# Mutating a minibinder against a DUF302 protein

The target was a DUF302 domain-containing protein from Thermoanaerobacterium.

Target sequence: MGLDITKEVAYSFAEAVEKVKEALKGVGFGILVEIDMKDTIKKKIGKDMMNYVILGACNPTYAYEVLNIDPEVGLLLPCNVIVYEKSDGSVVVSAIDPLKALPSNDEKLSKIAEEVADKLKKAIDVL

Starting binder: SDDGLSDEERREVYRRAIDRALEENVRQVAIALQRGAFKDPEVKRLFDQAFDLFQELERIQAEAGDRREFQRVLRELQRVQREFRRAIQ

Modelled complex:
């Protein structure tokens, strides 16, 4: 069972990374963190791997609201969105689905997670 | 407050307005991506300007802030969105 909102896209890896950032900004999510995993792994342990980027997307208002309800939600922040290139050259964009990631018994948290999931889905859908 | 709304009611009204503006923004971004329009620096500038205005609206919403200030920022966002739409033609 996936914790994700996933799409194969018809862009090159480099294009997909840039387009996903624009799509996320389009739904109100800025990028707080960008990790180039291929570069990181090469530098740290000298190994080659596929093109792979992790983006930490954040809407500060939603983040503030959820942390005021339950500070443990910070374990799920920021919302990770990944872009990677498969061996056949196809490119995948995948965002965490916060509705599936919450253990959730709190109705306010679930409502916010639903709004966030909807926005992340809309962002990925335009790619 | 001068609009007769509780803070919670005002925040909800602002949230709905922000979400409507985001729906319009999503449609414009989809077009811009399909056309490769983000290569144009003017398109990027307008898009970044719109993003900053969204963040300001969200700050006012979170504070249950002044309605006249919220409406002023919303009108500026709408103006920037019209310019963005024109620029991605």
């Amino acid at each position: 069972m996936g914790l994700d909102i996933t799409k194969e896209v018809a862009y090159s890896f480099a294009e997909a990374v840039e387009k996903v950032k624009e799509a996320l900004k389009g739904v109100g999510f800025g990028i707080l963190v960008e990790i180039d995993m291929k570069d990181t792994i090469k530098k740290k342990i000298g190994k080659d791997m596929m093109n792979y980027v992790i983006l930490g997307a954040c809407n500060p208002t939603y983040a503030y609201e959820v942390l005021n309800i339950d500070p443990e939600v910070g374990l799920l922040l920021p919302c990770n969105v990944i872009v990677y290139e498969k061996s056949d050259g196809s490119v995948v964009v995948s965002a965490i689905d916060p509705l599936k990631a919450l253990p959730s018994n709190d109705e306010k948290l679930s409502k916010i997670a639903e709004e966030v999931a909807d926005k992340l889905k809309k962002a990925i859908d335009v790619l | 407050s001068d609009d007769g709304l509780s803070d919670e009611e005002r925040r909800e009204v602002y949230r709905r307005a922000i979400d409507r503006a985001l729906e319009e923004n999503v449609r414009q971004v989809a077009i811009a991506l399909q056309r490769g329009a983000f290569k144009d620096p003017e398109v990027k500038r307008l898009f970044d300007q719109a993003f900053d205005l969204f963040q300001e609206l969200e700050r006012i919403q979170a504070e249950a802030g002044d309605r006249r200030e919220f409406q002023r920022v919303l009108r500026e966002l709408q103006r920037v969105q019209r310019e963005f739409r024109r620029a991605i033609q």

Every structure and outcome here came from a model's prediction, not from an experiment.

## The aromatic pair on helix 2

The first mutant, containing F to G at position 51, was predicted to bind far more loosely than the start. The binder's F51 had rested against target K25, G28, F29 and G30, and without it the model found no reliable pose. Target glycines leave backbone exposed for a flat ring to cover, so losing that cover probably mattered. Glycine also tends to destabilize helices.

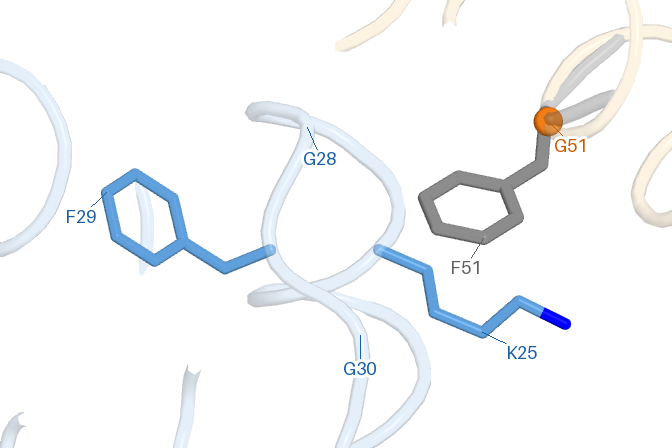
F to G at position 51, overlaid on the earlier pose near target K25, G28, F29 and G30, with the old side chain gray, the new residue orange and the target blue. In every panel, a dashed line is a polar contact in that particular model; a bond that most other predictions lack is treated as absent in the text.

So here's the deal with F to K at position 47: modelled binding was far worse. The binder's F47 had lain across target E22, K25 and G26, and the mutant could not be placed confidently. Lysine could in principle pair with E22, but a flexible, charged chain beside target K25 was probably a poor substitute for a ring.

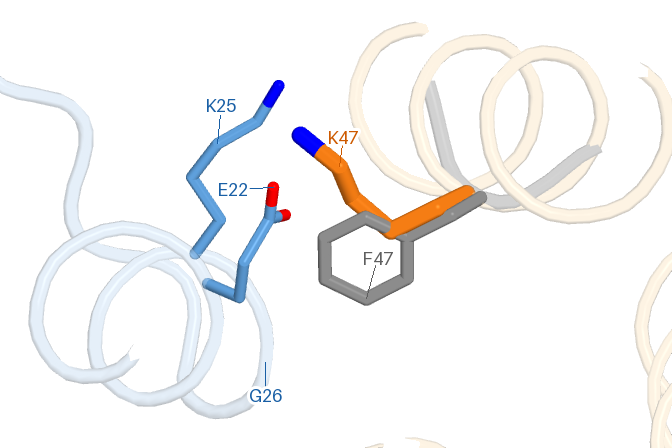
F to K at position 47, overlaid on the earlier pose near target E22, K25 and G26.

## The polar contacts of helix 1

The binder bearing D to S at position 19 and N to Y at position 25 fell far below the working design, still the starting sequence, in predicted binding. Binder D19 had formed a salt bridge with target K119, and binder N25 a hydrogen bond to the backbone of target G26. No convincing complex emerged, and either mutation could have been responsible.

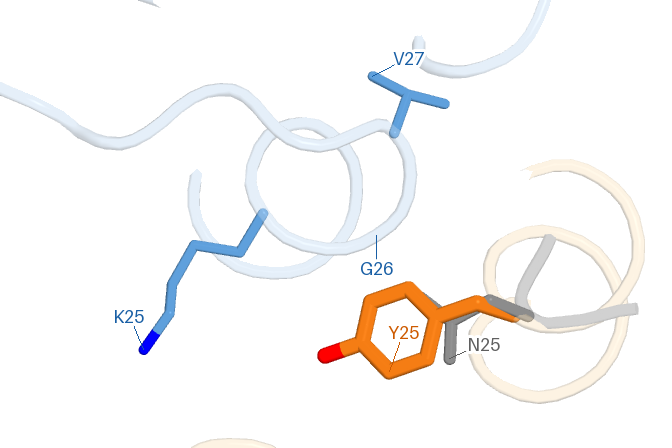
N to Y at position 25, overlaid on the earlier pose near target K25, G26 and V27.

Next came N to H at position 25 with F to E at position 51. Predicted affinity dropped sharply, and the pose became uncertain. The pair altered the hydrogen bond partner of target G26 and replaced the ring over target G28 with a carboxylate. Burying a charge there would probably be costly, though the two effects were not separated.

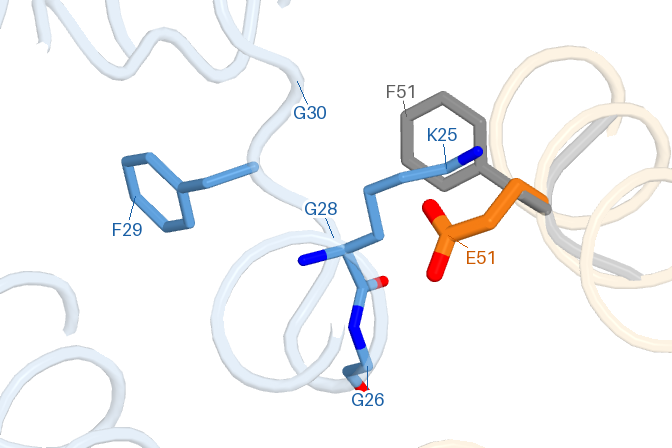
F to E at position 51, overlaid on the earlier pose near target K25, G28, F29 and G30.

As for E to D at position 23, predicted binding improved. Both residues formed a salt bridge with target K122, so the contacts did not explain the gain. The shorter aspartate may have had less flexibility to give up on pairing. D23 went into the working design.

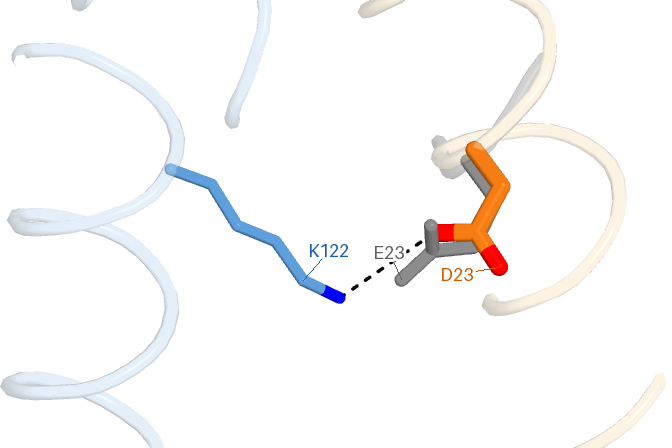
E to D at position 23, beside target K122.

## The far end of helix 1

The sequence containing V to L at position 29 was computed to bind far more loosely, with no dependable pose. Binder V29 had only grazed target E22, A23, G26 and V126. Light contact need not mean free space, and leucine's branched tip may have fitted badly against the target helix.

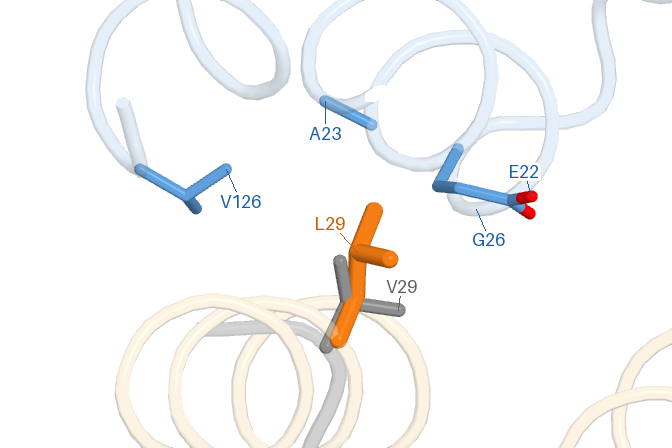
V to L at position 29, overlaid on the earlier pose near target E22, A23, G26 and V126.

With L to Y at position 33, the story was much worse predicted binding. Binder L33 had leaned on target K19 and hydrogen-bonded to it through its own backbone. Tyrosine packed against target K19 and V126, and made hydrogen bonds to E22 and the backbone of K19 and A23. These richer contacts did not explain the loss, a useful warning against judging a design by its contacts alone.

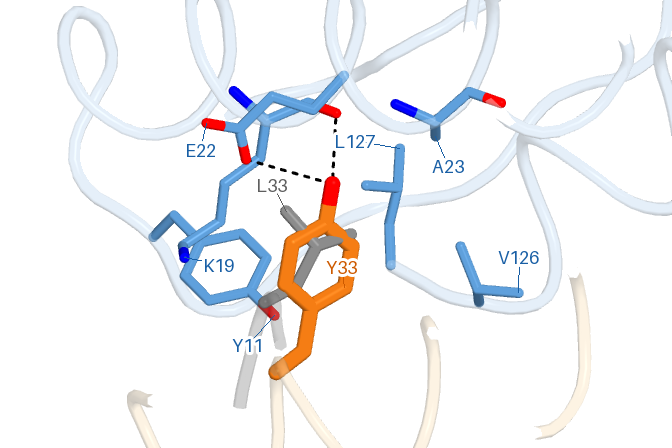
L to Y at position 33, among target K19, E22, A23 and V126.

## Helix 2 along target E22 to G30

The binder bearing F to L at position 47 and F to Y at position 51 badly underperformed the working design in the prediction. The two phenylalanines had covered target E22, K25, G26, G28 and F29, and the mutant had no trustworthy placement. Losing one ring while adding a hydroxyl to the other may have disrupted their shared fit around K25.

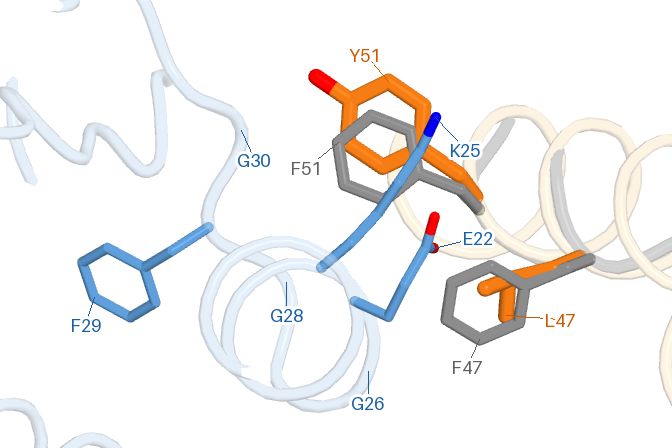
F to L at position 47 and F to Y at position 51, overlaid on the earlier pose near target E22, K25 and G28.

Then came D to E at position 23 with F to W at position 51. Computed affinity worsened greatly. The salt bridge to target K122 survived, and tryptophan covered target K25, G28 and F29 while also reaching G30. Elsewhere, binder E58 gained a hydrogen bond to target T61, but binder L33 lost its bond to target K19, and binder D19 approached the like-charged target E115. The larger ring may have shifted the binder, although this mutant also undid the earlier gain at position 23.

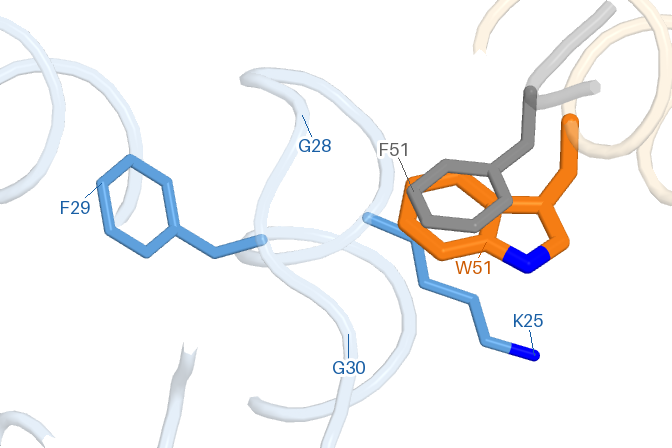
F to W at position 51, against target K25, G28, F29 and G30.

On the matter of K to Y at position 44 with F to L at position 51, predicted binding suffered heavily. Binder K44 had formed a salt bridge with target E22, so the pair removed both a complementary charge and the flat ring over target G28. No clear binding mode remained to show which loss mattered more.

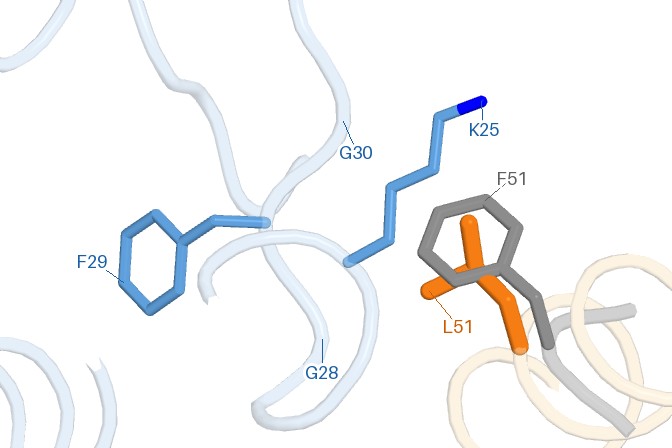
F to L at position 51, with target K25, G28, F29 and G30.

The sequence containing only F to L at position 47 was predicted to bind more loosely. Leucine still touched target E22 and K25 but no longer reached G26, suggesting that it replaced only part of the ring's surface. The drop was milder than when tyrosine at position 51 had accompanied it.

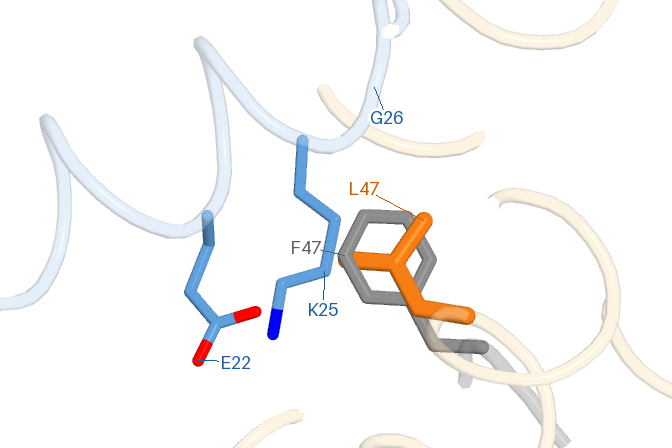
F to L at position 47, beside target E22, K25 and G26.

## The hydrophobic face of helix 1

Here's how V to L at position 26 with F to V at position 51 went: modelled binding was far worse, without a settled pose. Binder V26 had brushed target G26, V27, K122 and V126. Leucine may have crowded that spot, or valine may have been too short to replace binder F51 over target G28 and F29.

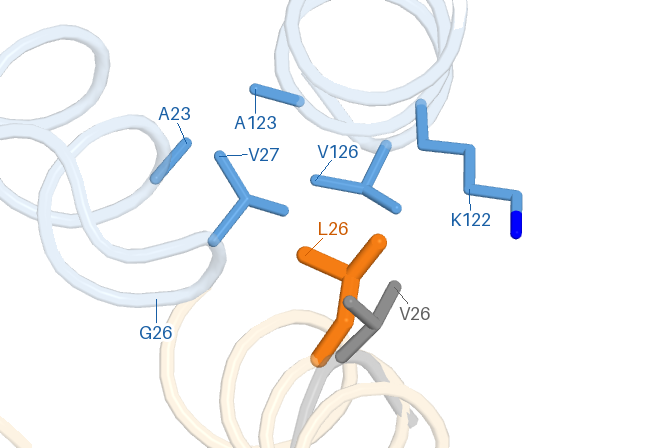
V to L at position 26, with target G26, V27, K122 and V126.

The binder bearing L to F at position 22 was predicted to trail the working design by a wide margin. Binder L22 had nestled against target V27 and K119, whereas the mutant could not be positioned reliably. The site probably suited a compact aliphatic group better than a larger, rigid ring.

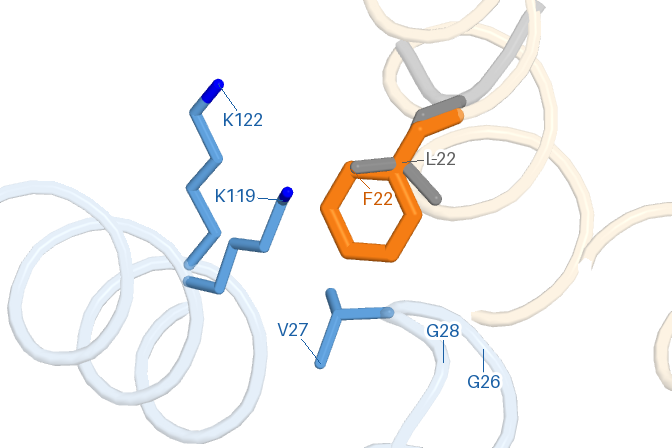
L to F at position 22, overlaid on the earlier pose near target V27, K119 and K122.

Next up were L to V at position 33 and D to S at position 48. Expected affinity fell steeply, and no credible pose remained. Binder L33 had held target K19, while binder D48 had formed a salt bridge with target K25. Shortening the first and neutralizing the second plausibly weakened both contacts, but neither mutation was tested alone.

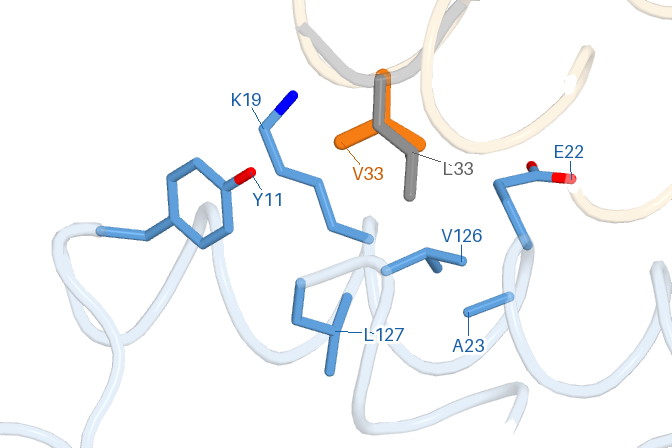
L to V at position 33, overlaid on the earlier pose near target K19, E22 and A23.

For V to M at position 29 with F to Y at position 47, predicted binding was essentially unaffected. Methionine packed against target A23 and V126, which valine had only skimmed. Tyrosine kept the ring's contacts and added hydrogen bonds to the backbone of target E22 and G26. However, binder D48 came close to the like-charged target E22, possibly offsetting those additions. Neither mutation was kept from this mutant.

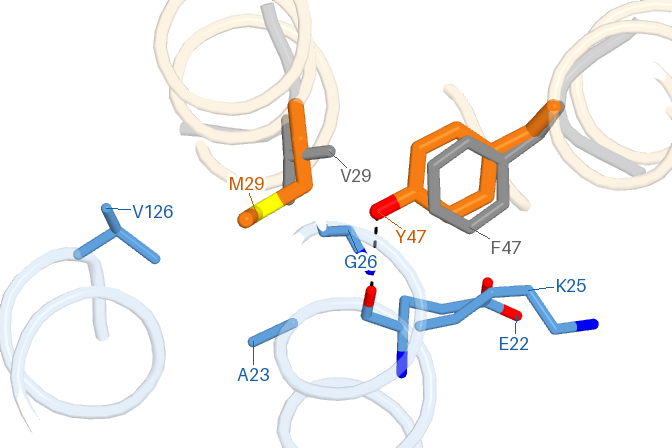
V to M at position 29 and F to Y at position 47, with target E22, A23, K25, G26 and V126.

The sequence containing V to I at position 29 and L to P at position 33 was modelled as binding far more loosely, in no well-defined orientation. Proline lacks the amide hydrogen that a helix uses, so it may have distorted the turn contacting target K19. Isoleucine's added bulk near target A23 could also have contributed.

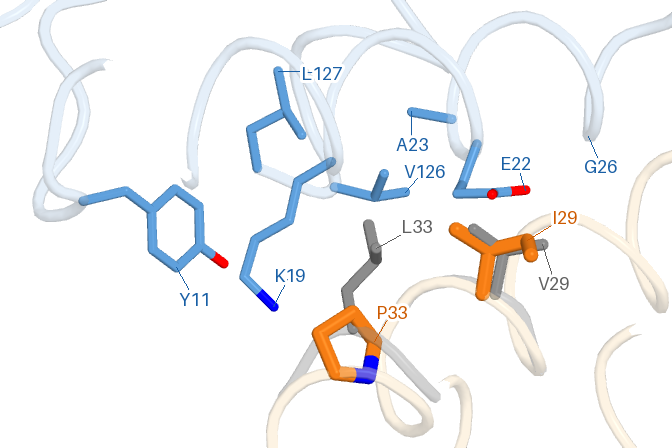
V to I at position 29 and L to P at position 33, overlaid on the earlier pose near target K19, A23 and V126.

## The edge near target T61

So here's the deal with A to F at position 62 plus Q to E at position 71: predicted binding got better. Binder A62 had scarcely reached target T61 and E65, whereas phenylalanine packed against both and against target Y64. Position 71, on binder helix 3, made no steady target contact before or after. The added packing was the more visible explanation, but the mutations were not separated, and both joined the working design.

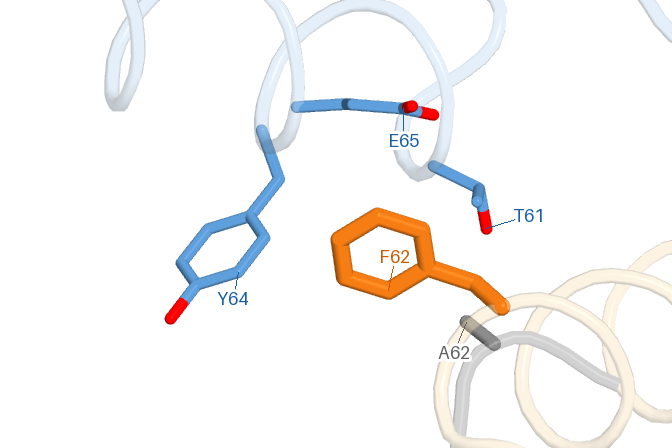
A to F at position 62, beside target T61, Y64 and E65.

## The rings around target K25

The binder bearing F to Y at position 47, this time alone, outperformed the working design in predicted binding and replaced it. The ring still covered target E22, K25 and G26 and added hydrogen bonds to the backbone of E22 and G26, a plausible source of the gain. Binder Q55 also picked up hydrogen bonds to target N59 and the G28 backbone, and binder L33 reached target E22. Packing was lost between binder A30 and target V126, and between binder F62 and target Y64. Methionine at position 29 may have masked the benefit earlier, though the background had also changed.

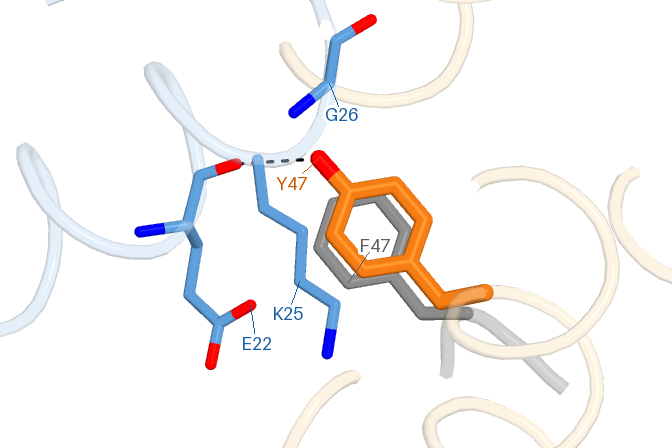
F to Y at position 47, against target E22, K25 and G26.

Then came Y to H at position 47 with F to Y at position 51. Predicted affinity improved, and both were kept. Histidine retained the hydrogen bond to the target E22 backbone and the packing on K25, but gave up tyrosine's other contacts. Binder Y51 covered target K25 and G28, no longer F29. Binder A30 regained target V126, while binder L33 left target E22. These contacts did not readily explain the gain. Since Y51 had fared very poorly beside L47 in an earlier background, its value probably depended on its neighbours.

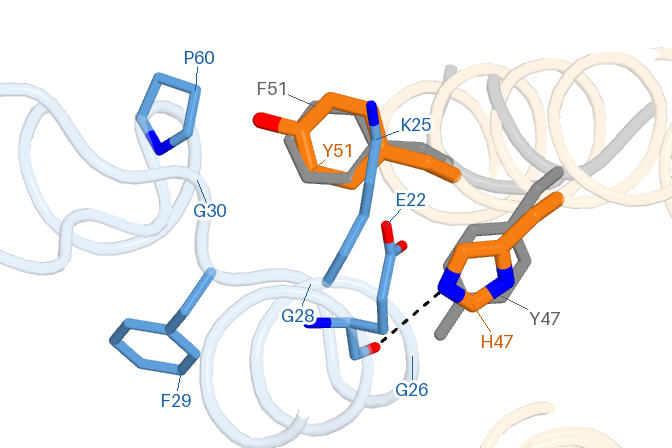
Y to H at position 47 and F to Y at position 51, with target E22, K25, G26, G28 and F29.

## The whole interface

That mutant was the best design overall, predicted to bind far better than the start and with a confidently modelled interface. It carried D23, H47, Y51, F62 and E71 as its changes.

Final binder: SDDGLSDEERREVYRRAIDRALDENVRQVAIALQRGAFKDPEVKRLHDQAYDLFQELERIQFEAGDRREFERVLRELQRVQREFRRAIQ

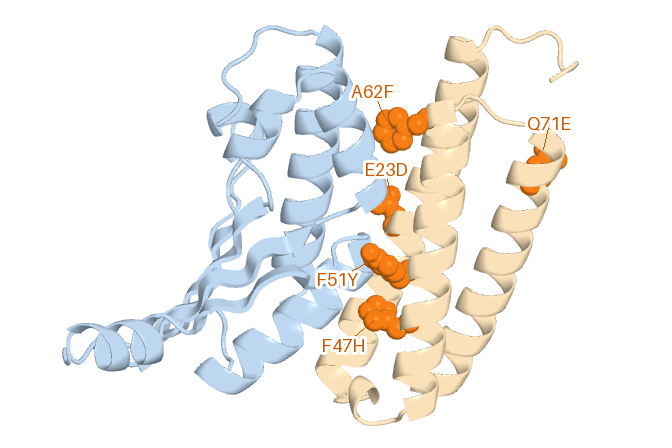
The final complex, with the target pale blue, the binder pale orange and side chains that differ from the start as orange spheres.

The predictions favored a pair of single aromatic rings at binder positions 47 and 51, lying around target K25 and the glycine-rich stretch after it. Position 47 did best with a ring that could also hydrogen-bond to the target backbone, and position 51 with phenylalanine or, alongside H47, tyrosine. The best design extended this surface with F62 against target T61, Y62, E65 and I112, while binder Q55 and E58 hydrogen-bonded to target N59.

Around the rings, the favored designs matched charges: binder D23 with target K122, binder K44 with target E22, and binder D48 with target K25. On helix 1 they kept N25 for the target G26 backbone, along with aliphatic L22, V26, V29 and L33. Several of these were only changed in pairs, so their individual importance remained uncertain.

The predictions argued against giving up either central ring, putting the tested aromatics at positions 22 and 33, or using leucine at 29. On weaker evidence from paired mutations, they also disfavored tryptophan at 51 and proline at 33.